A binder for this site has to satisfy two kinds of chemistry at once: a stretch of aromatic and aliphatic side chains that favors nonpolar company, and an acidic loop beside it. The target is an antitoxin Xre/MbcA/ParS-like toxin-binding domain-containing protein from Frondihabitans. Every structure and binding outcome described here was predicted by computer, not measured.

Target sequence: MTDEDLGSWDEYVGPFYDTAGVLRLLRMSANDLESLVKIQGVLRLITGDGMVVYPAFQFGSDGTPLPHLREALNCLNSSPSHGWGDALWLNAPEDDLDGLTPAQALRTDRFEEALLFASQAGSVRLS

Starting minibinder, 63 residues: MDEIISRLEEMAKKSNDLKEFEELLQELFRILRDEELTRRQKMRIKAIIMMIFDKVGPIMLSQ

Co-folded model of the target and the binder:
């Protein structure tokens, strides 16, 4: 595997905002963002060197966070160590969603179907 | 195919070698792309990929 292959990992979950970028995008205070993270209204990840990053796919064209994220994470049986896997799952095109990613489907009237798929993935994740 | 998925799952659980994880990801994505899979088998493969990302995703972006 080359460095170019490693760079393709960014394709699966990136690009990312840093915290300042998210505050600007959402036009909210740091305290409001922290509250939003605590209720799992946005997905916050930490890199190996301790940097805080936010996957861009979770924000709409107007910066609107994903609806139903907390419910999807619960269905996935997510824990604090699972953030990167959660991001991968949410951003992977799904044939059974006609090529939408689960994140995209959460914004549509197919959100219940995406949550069902999250529960199925969560069930397999624990076995 | 189920036996292959089980072996890949065990390798992913036991590994702590970045090169091995990269090789596992290449094979897992190849299987998703190229093989005839049941819905359950697809979910199992994706779960392994998610586990690998939980272990190495942070490292991949730390450069």
């Amino acid at each position: 595997m080359t460095d170019e292959d490693l760079g393709s990992w960014d394709e699966y979950v990136g690009p990312f905002y840093d915290t300042a970028g998210v505050l600007r995008l959402l036009r909210m205070s740091a305290n409001d963002l922290e509250s939003l993270v605590k209720i799992q209204g946005v997905l916050r990840l930490i890199t190996g060197d301790g940097m805080v990053v936010y996957p861009a796919f979770q924000f709409g064209s107007d910066g609107t966070p994903l609806p139903h994220l907390r419910e999807a994470l619960n269905c996935l049986n997510s824990s604090p160590s699972h953030g990167w896997g959660d991001a991968l799952w949410l951003n992977a095109p799904e044939d059974d969603l006609d090529g939408l990613t689960p994140a995209q489907a959460l914004r549509t009237d197919r959100f219940e179907e995406a949550l069902l798929f999250a529960s199925q993935a969560g069930s397999v994740r624990l076995s | 195919m189920d036996e292959i998925i089980s072996r890949l799952e065990e390798m992913a659980k036991k590994s702590n070698d970045l090169k091995e994880f990269e090789e596992l990801l290449q094979e897992l994505f190849r299987i998703l792309r190229d093989e005839e899979l049941t819905r359950r088998q697809k979910m199992r493969i994706k779960a392994i990929i998610m586990m690998i990302f939980d272990k190495v995703g942070p490292i991949m972006l730390s450069q």

The binder met the target mainly through its third helix, helped by its second helix and its tail. Each variant carried mutations in the current lead, initially this starting design, and was compared with it.

## Variant 1: Glu22 and Ile52

With glutamine in place of Glu22 and valine in place of Ile52, predicted affinity was about unchanged. In helix 2, Gln22 stayed against target Leu6 but let go of Met1. In helix 3, the shorter Val52 lost a glancing contact with target Trp9. Both losses were apparently peripheral.

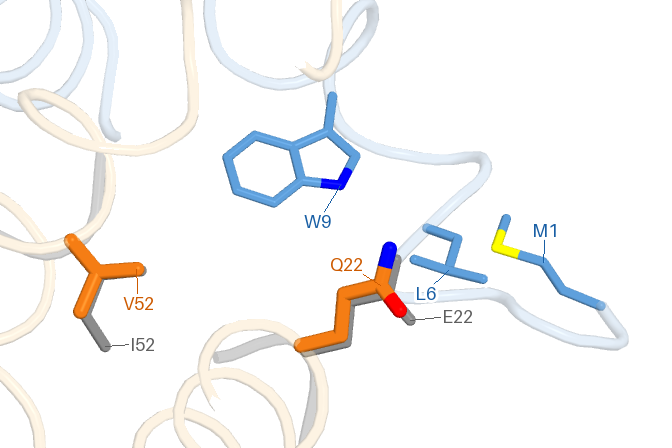
Glutamine in place of Glu22 and valine in place of Ile52 near target Met1, Leu6 and Trp9, with old side chains gray, new ones orange and target residues blue. The close-ups each come from a single predicted structure, whose polar contacts are dashed; only those that persist from model to model count as bonds in the text.

## Variant 2: Arg40 and Lys46

Lysine in place of Arg40 and arginine in place of Lys46 left computed binding roughly level. Both helix 3 mutations preserved a positive charge. Arg46 kept the salt bridge to target Glu94, while Lys40 gave up only a faint touch on target Val124.

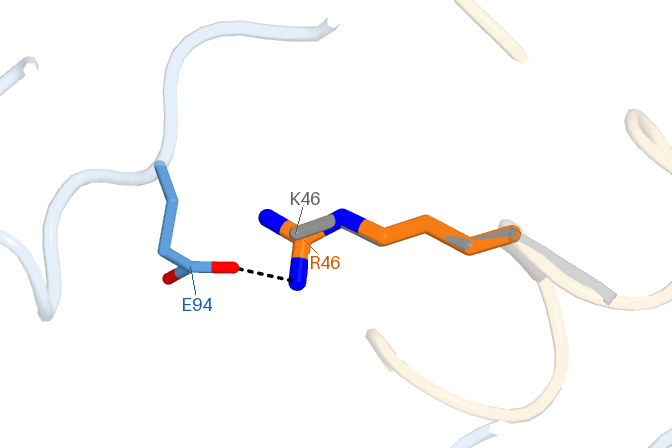
Arginine in place of Lys46, with target Glu94.

## Variant 3: Lys46 and Asp54

Alanine in place of Lys46, together with glutamate in place of Asp54, was predicted to destabilize the complex. Alanine could not replace the salt bridge to target Glu94. Further along helix 3, Glu54 still paired with target Arg125 but lost aspartate's hydrogen bond to the Gly85 backbone. Either loss could have mattered.

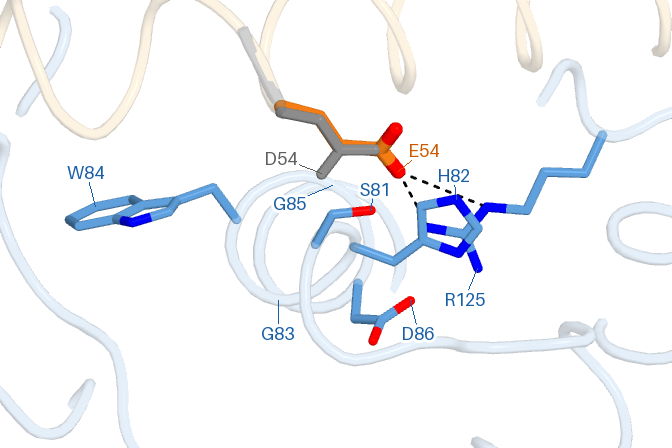
Glutamate in place of Asp54, with target His82, Gly85 and Arg125.

## Variant 4: Ile59 and Ser62

Leucine in place of Ile59 and arginine in place of Ser62 made little difference to predicted affinity. Leu59, at the end of helix 3, only grazed target Gly48, as isoleucine had. In the tail, position 62 exchanged contact with target Asp49 for Thr47, and its new charge formed no salt bridge.

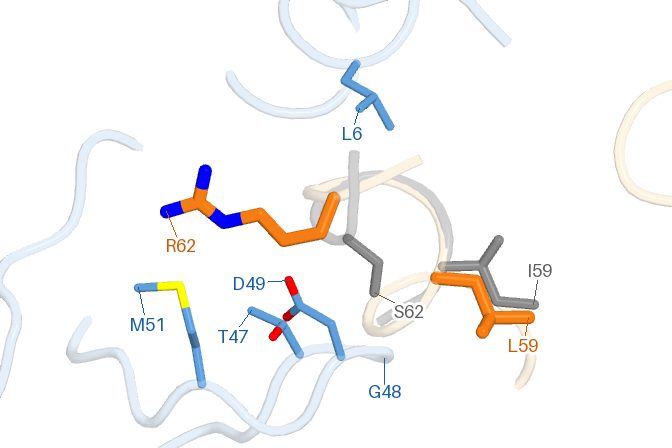
Arginine in place of Ser62 and leucine in place of Ile59, near target Thr47, Gly48 and Asp49.

## Variant 5: Ala47 and Met60

Computed binding went down with tryptophan in place of Ala47 and leucine in place of Met60. The tail's Leu60 retained contact with target Trp9. Trp47 leaned on target Val124, which alanine had only brushed, but binder Met43 lost that residue and binder Phe53 lost target Tyr12 and Val13. The large ring may have disturbed how helix 3 sat.

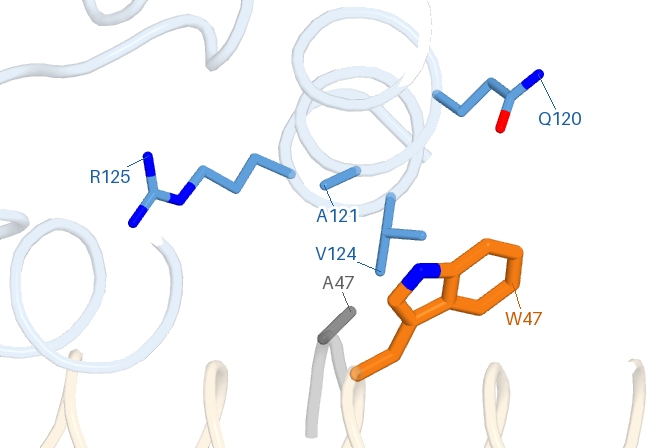
Tryptophan in place of Ala47, with target Val124 and Arg125.

## Variant 6: Ala47 and Phe53

For glutamine in place of Ala47 and valine in place of Phe53, predicted affinity decreased. Gln47 reached target Val124. Phe53, in helix 3, had lain among target Trp9, Tyr12, Val13, Trp84 and Leu88; valine lost Tyr12, Val13 and Leu88 while picking up Gly85. The binder shifted, perhaps because valine was too short for this hydrophobic patch.

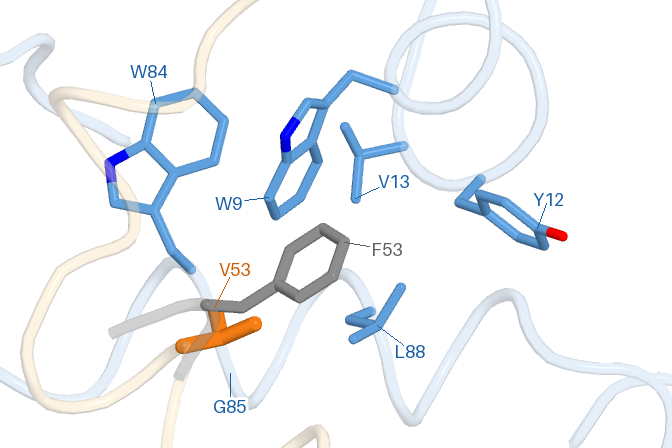
Valine in place of Phe53, with target Trp9, Tyr12, Val13, Trp84 and Leu88.

## Variant 7: Glu22 and Met50

Tyrosine in place of Glu22 and serine in place of Met50 sent computed binding sharply down. Tyr22 touched target Leu6 and Trp9. Met50 had stretched from helix 3 across target Gly85, Trp89 and Arg125, whereas serine reached only Gly85, hydrogen bonding to its backbone. Binder Asp54 also lost its salt bridge to target Arg125. A small polar group was probably a poor substitute for methionine's nonpolar bulk.

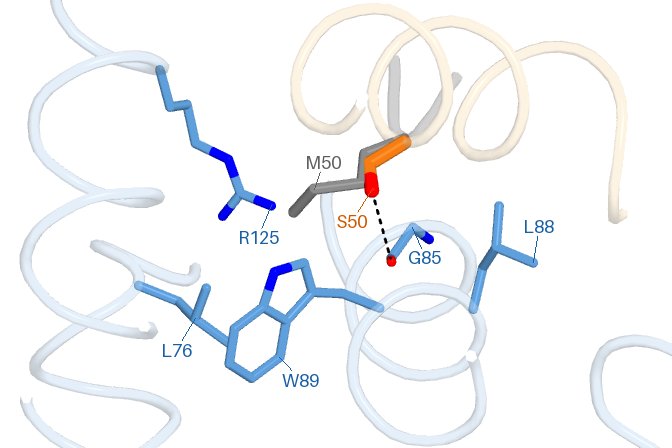
Serine in place of Met50, with target Gly85, Trp89 and Arg125.

## Variant 8: Met43 and Lys46

Threonine in place of Met43 and arginine in place of Lys46 were predicted to stabilize the complex. Thr43, in helix 3, kept target Gln120 but released Val124. Arg46 added a hydrogen bond to the target's Pro93 backbone alongside its Glu94 salt bridge. New salt bridges also joined binder Arg39 to target Glu94, and binder Lys42 to target Asp95 and Asp96.

Arg46 had brought no gain in variant 2, so the smaller threonine may have helped these charges meet. This variant became the current lead.

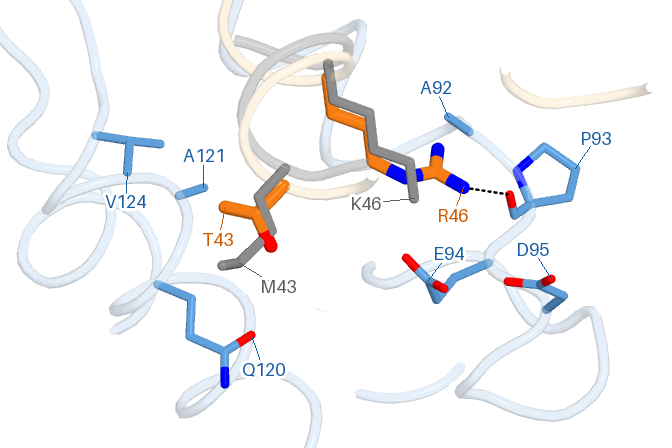
Threonine in place of Met43 and arginine in place of Lys46, with target Pro93, Glu94, Gln120 and Val124.

## Variant 9: Ala47 and Leu61

Predicted affinity decreased with methionine in place of Ala47 and threonine in place of Leu61. Met47 extended beyond target Val124 to Ala121 and Arg125. In the tail, Thr61 kept target Trp84 but traded Trp9 and Asp10 for Phe16. Losing leucine's hydrophobic surface may have hurt, although this was also another unhelpful pairing with a larger residue at 47.

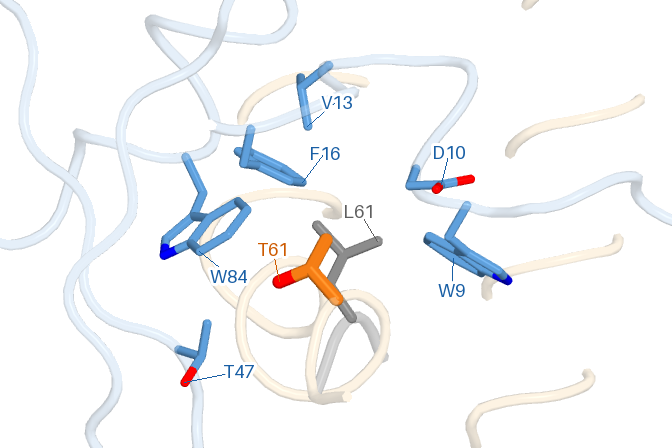
Threonine in place of Leu61, with target Trp9, Asp10, Phe16 and Trp84.

## Variant 10: Lys13 and Glu22

Serine in place of Lys13 and lysine in place of Glu22 left computed binding essentially where it was. Position 13, in helix 1, had no lasting target contact in either form. Position 22 merely skimmed target Trp9 before and after, which may explain why reversing its charge was tolerated.

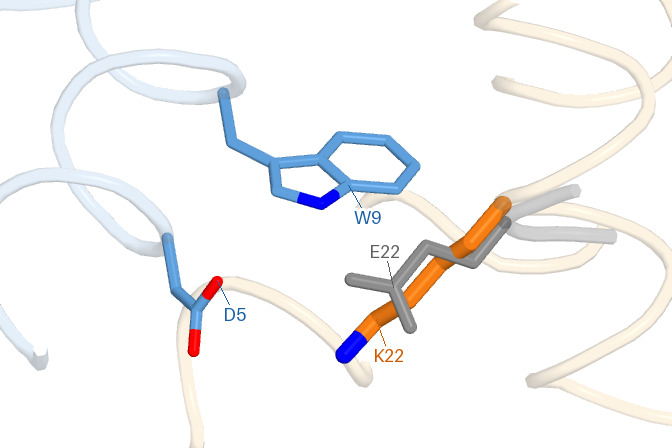
Lysine in place of Glu22, near target Asp5 and Trp9.

## Variant 11: Phe53 and Met60

With methionine in place of Phe53 and tryptophan in place of Met60, computed binding went up. Met53 kept target Leu88 and reached Trp84, giving up Trp9, Tyr12 and Val13. Met60 had touched only target Trp9, but Trp60 spread across Trp9, Asp10, Phe16, Thr47 and Trp84 and made a backbone hydrogen bond with Gly48.

The broad ring plausibly suited this aromatic corner, though neither mutation was tested alone. Both were carried into the new current lead.

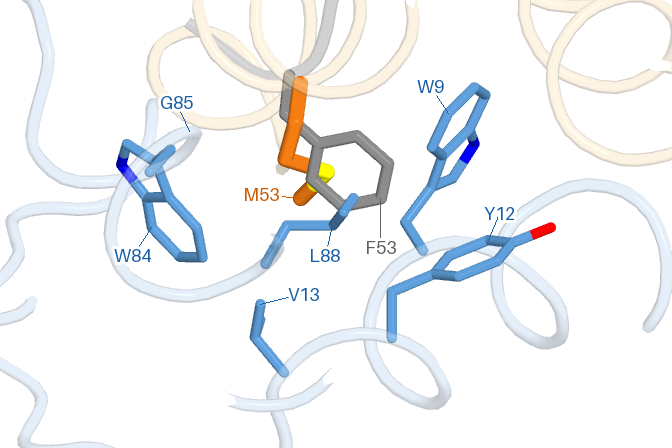
Methionine in place of Phe53, with target Trp9, Tyr12, Val13, Trp84 and Leu88.

## Variant 12: Leu32 and Asp54

Methionine in place of Leu32 and glutamate in place of Asp54 had no clear effect on predicted affinity. Position 32, in helix 2, stayed off the interface. Glu54 again kept target Arg125 and lost the Gly85 hydrogen bond, while approaching the like charge of Asp86. Its tolerance here suggested that removing Lys46 was the costlier mutation in variant 3, although the lead had changed since then.

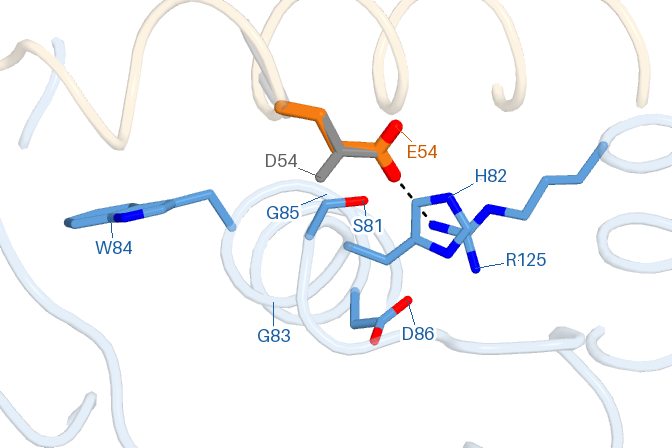
Glutamate in place of Asp54, with target His82, Gly85, Asp86 and Arg125.

## Variant 13: Met53 and Val56

Arginine in place of Met53 and glycine in place of Val56 were predicted to destabilize the complex severely. The binder could not be placed reliably, so its new contacts were unknown. Met53 had rested on target Trp84 and Leu88, and Val56 on target Trp9. Putting a charge into that nonpolar patch and a flexible glycine into helix 3 could each have been costly.

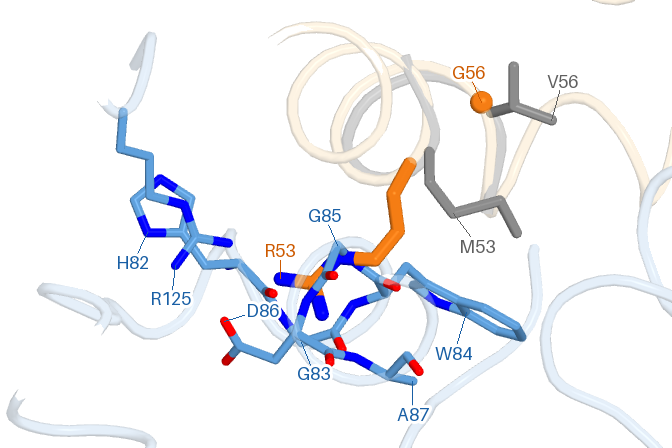
Arginine in place of Met53 and glycine in place of Val56, overlaid on the earlier design's pose near target Trp84, Gly85 and Asp86.

## Variant 14: Phe21 and Gly57

Predicted affinity decreased steeply with leucine in place of Phe21 and serine in place of Gly57. In helix 2, Leu21 lost phenylalanine's contact with target Trp9. Gly57, late in helix 3, had lightly touched target Ile46, Thr47, Gly48 and Trp84. Serine pressed against Trp84, and binder Pro58 lost its backbone hydrogen bond to target Gly48. Even a small side chain may have crowded this close approach.

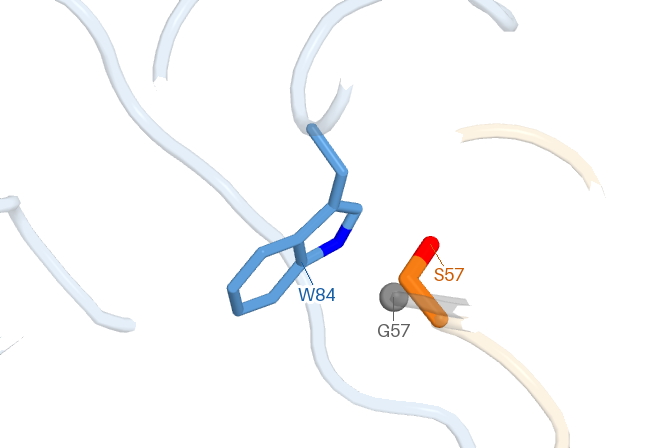
Serine in place of Gly57, with target Trp84.

## Variant 15: Phe29 and Arg39

Tyrosine in place of both Phe29 and Arg39 drove computed binding far down. Tyr29, in helix 2, kept target Tyr12 but lost Ala92. Tyr39 still hydrogen bonded to target Gln120, but lacked arginine's salt bridges to Glu94 and Asp96 and its contact with Phe117. Binder Lys42 also lost its salt bridge to target Asp95. A neutral ring apparently could not sustain the charged network.

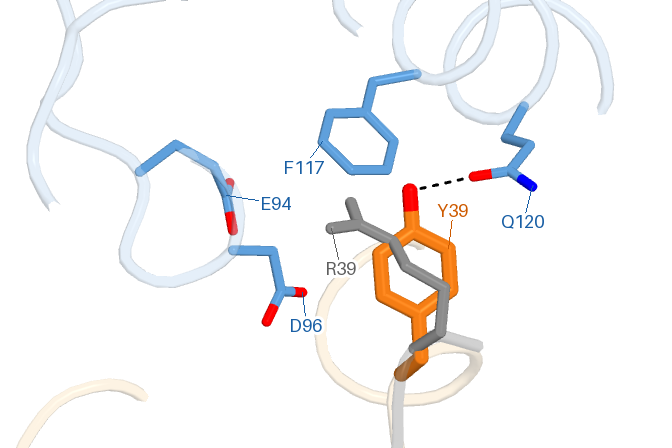
Tyrosine in place of Arg39, with target Glu94, Asp96, Phe117 and Gln120.

## Variant 16: Glu9 and Trp60

Tyrosine in place of Glu9 and arginine in place of Trp60 were predicted to destabilize the complex. In helix 1, position 9 lost contact with target Leu126. Arg60 stayed on target Trp9 and hydrogen bonded to the Gly7 backbone, but abandoned Asp10, Phe16, Thr47, Trp84 and the Gly48 bond. This fitted the idea that the corner preferred a broad aromatic ring.

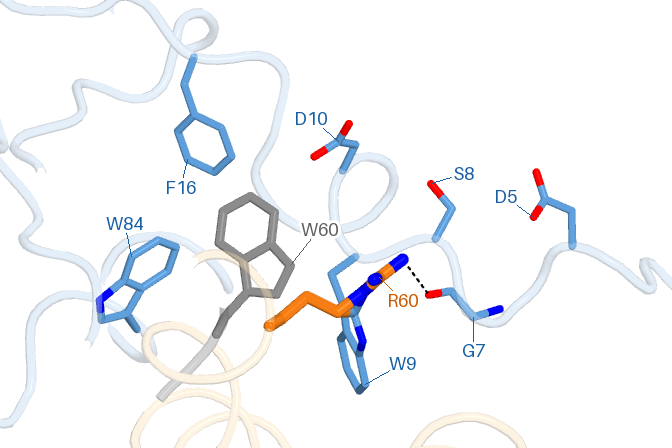
Arginine in place of Trp60, with target Gly7, Trp9, Phe16 and Trp84.

## Variant 17: Glu22 and Ile49

With methionine in place of Glu22 and alanine in place of Ile49, predicted affinity increased. Met22 stayed against target Trp9, dropping the hydrogen bond that glutamate had made to Ser8 in this lead. Ala49, in helix 3, still touched target Leu88. Binder Phe29 now reached Leu88 too, and binder Arg46 gained hydrogen bonds to the backbone of target Trp89 and Ala92.

Trimming position 49 may have let its neighbors settle closer, while methionine offered Trp9 a nonpolar partner. The pair was kept in the new current lead.

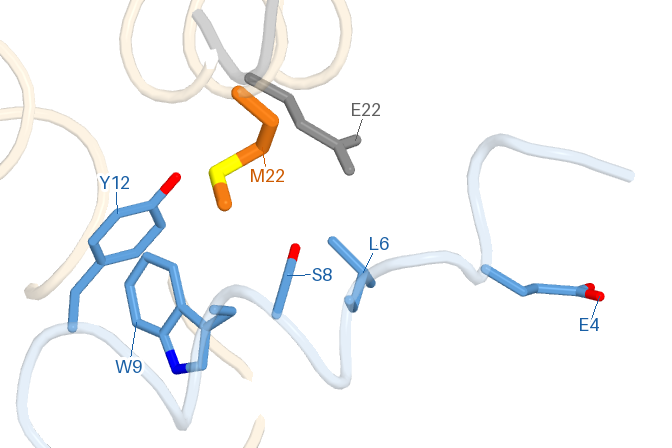
Methionine in place of Glu22, with target Ser8 and Trp9.

## Variant 18: Leu25 and Ala49

Computed binding went down heavily with tyrosine in place of Leu25 and valine in place of Ala49. The binder moved: Tyr25 lost leucine's contact with target Tyr12, Val49 only grazed target Leu88, and binder Met22 and Phe29 lost aromatic partners. Since the larger isoleucine had fitted at 49 earlier, tyrosine disrupting helix 2's fit seemed the likelier cause.

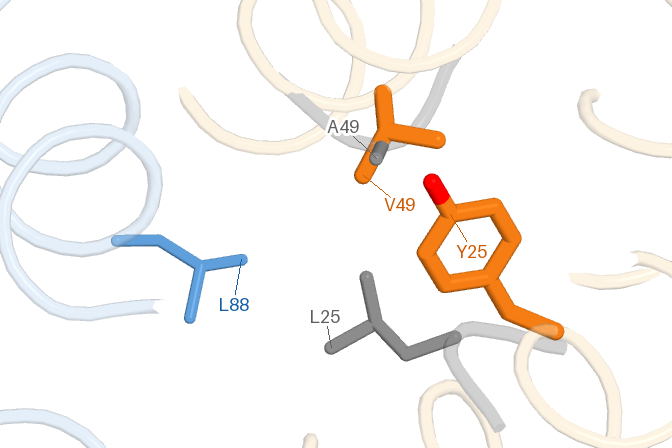
Tyrosine in place of Leu25 and valine in place of Ala49 near target Leu88, with the old binder overlaid on the new pose.

## Variant 19: Lys42 and Ser62

Glutamate in place of Lys42 and lysine in place of Ser62 decreased predicted affinity. Position 42, in helix 3, lost its salt bridges to target Asp95 and Asp96 and instead set a negative charge near Glu94 and Asp96. Lys62 lost serine's hydrogen bonds to target Asp49. Repulsion was a plausible cause, particularly as an earlier lead had tolerated arginine at 62.

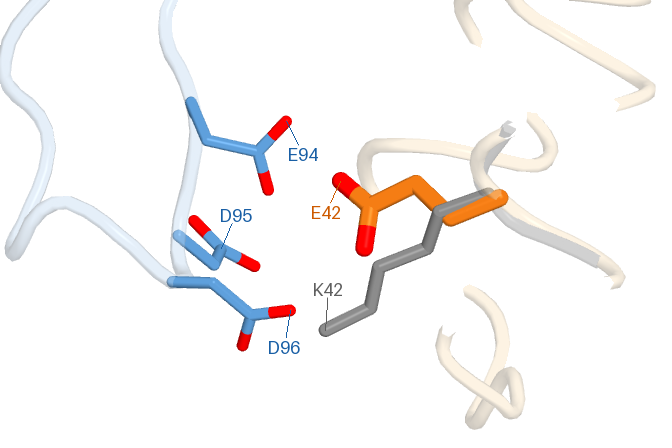
Glutamate in place of Lys42, with target Glu94, Asp95 and Asp96.

## What the predictions favor

Variant 17 was the best design overall, with a confidently modelled interface and far higher predicted affinity than the start. It carried Met22, Thr43, Arg46, Ala49, Met53 and Trp60.

Final sequence: MDEIISRLEEMAKKSNDLKEFMELLQELFRILRDEELTRRQKTRIRAIAMMIMDKVGPIWLSQ

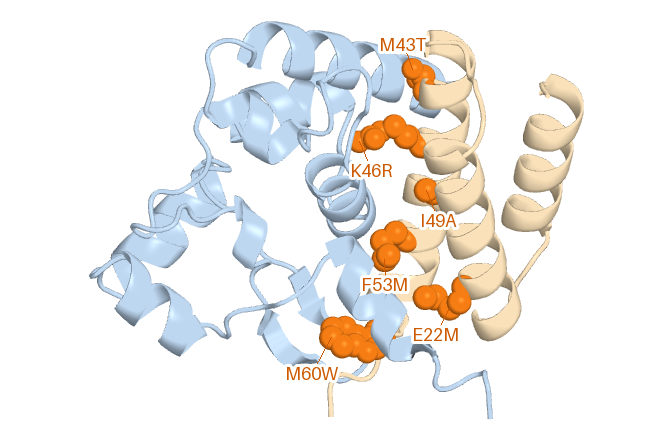
The final complex, with the target pale blue, the binder pale orange and side chains that differ from the start as orange spheres.

Because mutations came in pairs, individual preferences remain inferences. Facing the target's acidic Glu94–Asp96 loop, the predictions favor positive charges at binder positions 39, 42 and 46, with a compact threonine at 43. Arginine at 46 also offers hydrogen bonds to the target backbone. At binder position 54, either aspartate or glutamate can pair with target Arg125.

Across target Trp9, Tyr12, Trp84, Leu88 and Trp89, they favor nonpolar binder residues: methionines at 22, 50 and 53, supported by Phe21, Leu25, Phe29 and Val56. Tryptophan at 60 suits the corner formed by target Trp9, Phe16 and Trp84. Small residues appear best at binder positions 47, 49 and 57.

The predictions argue against removing or reversing the charges facing the acidic loop, shortening the side chains at 50 or 53, putting arginine at 53 or 60, and adding bulk at 25, 47 or 57.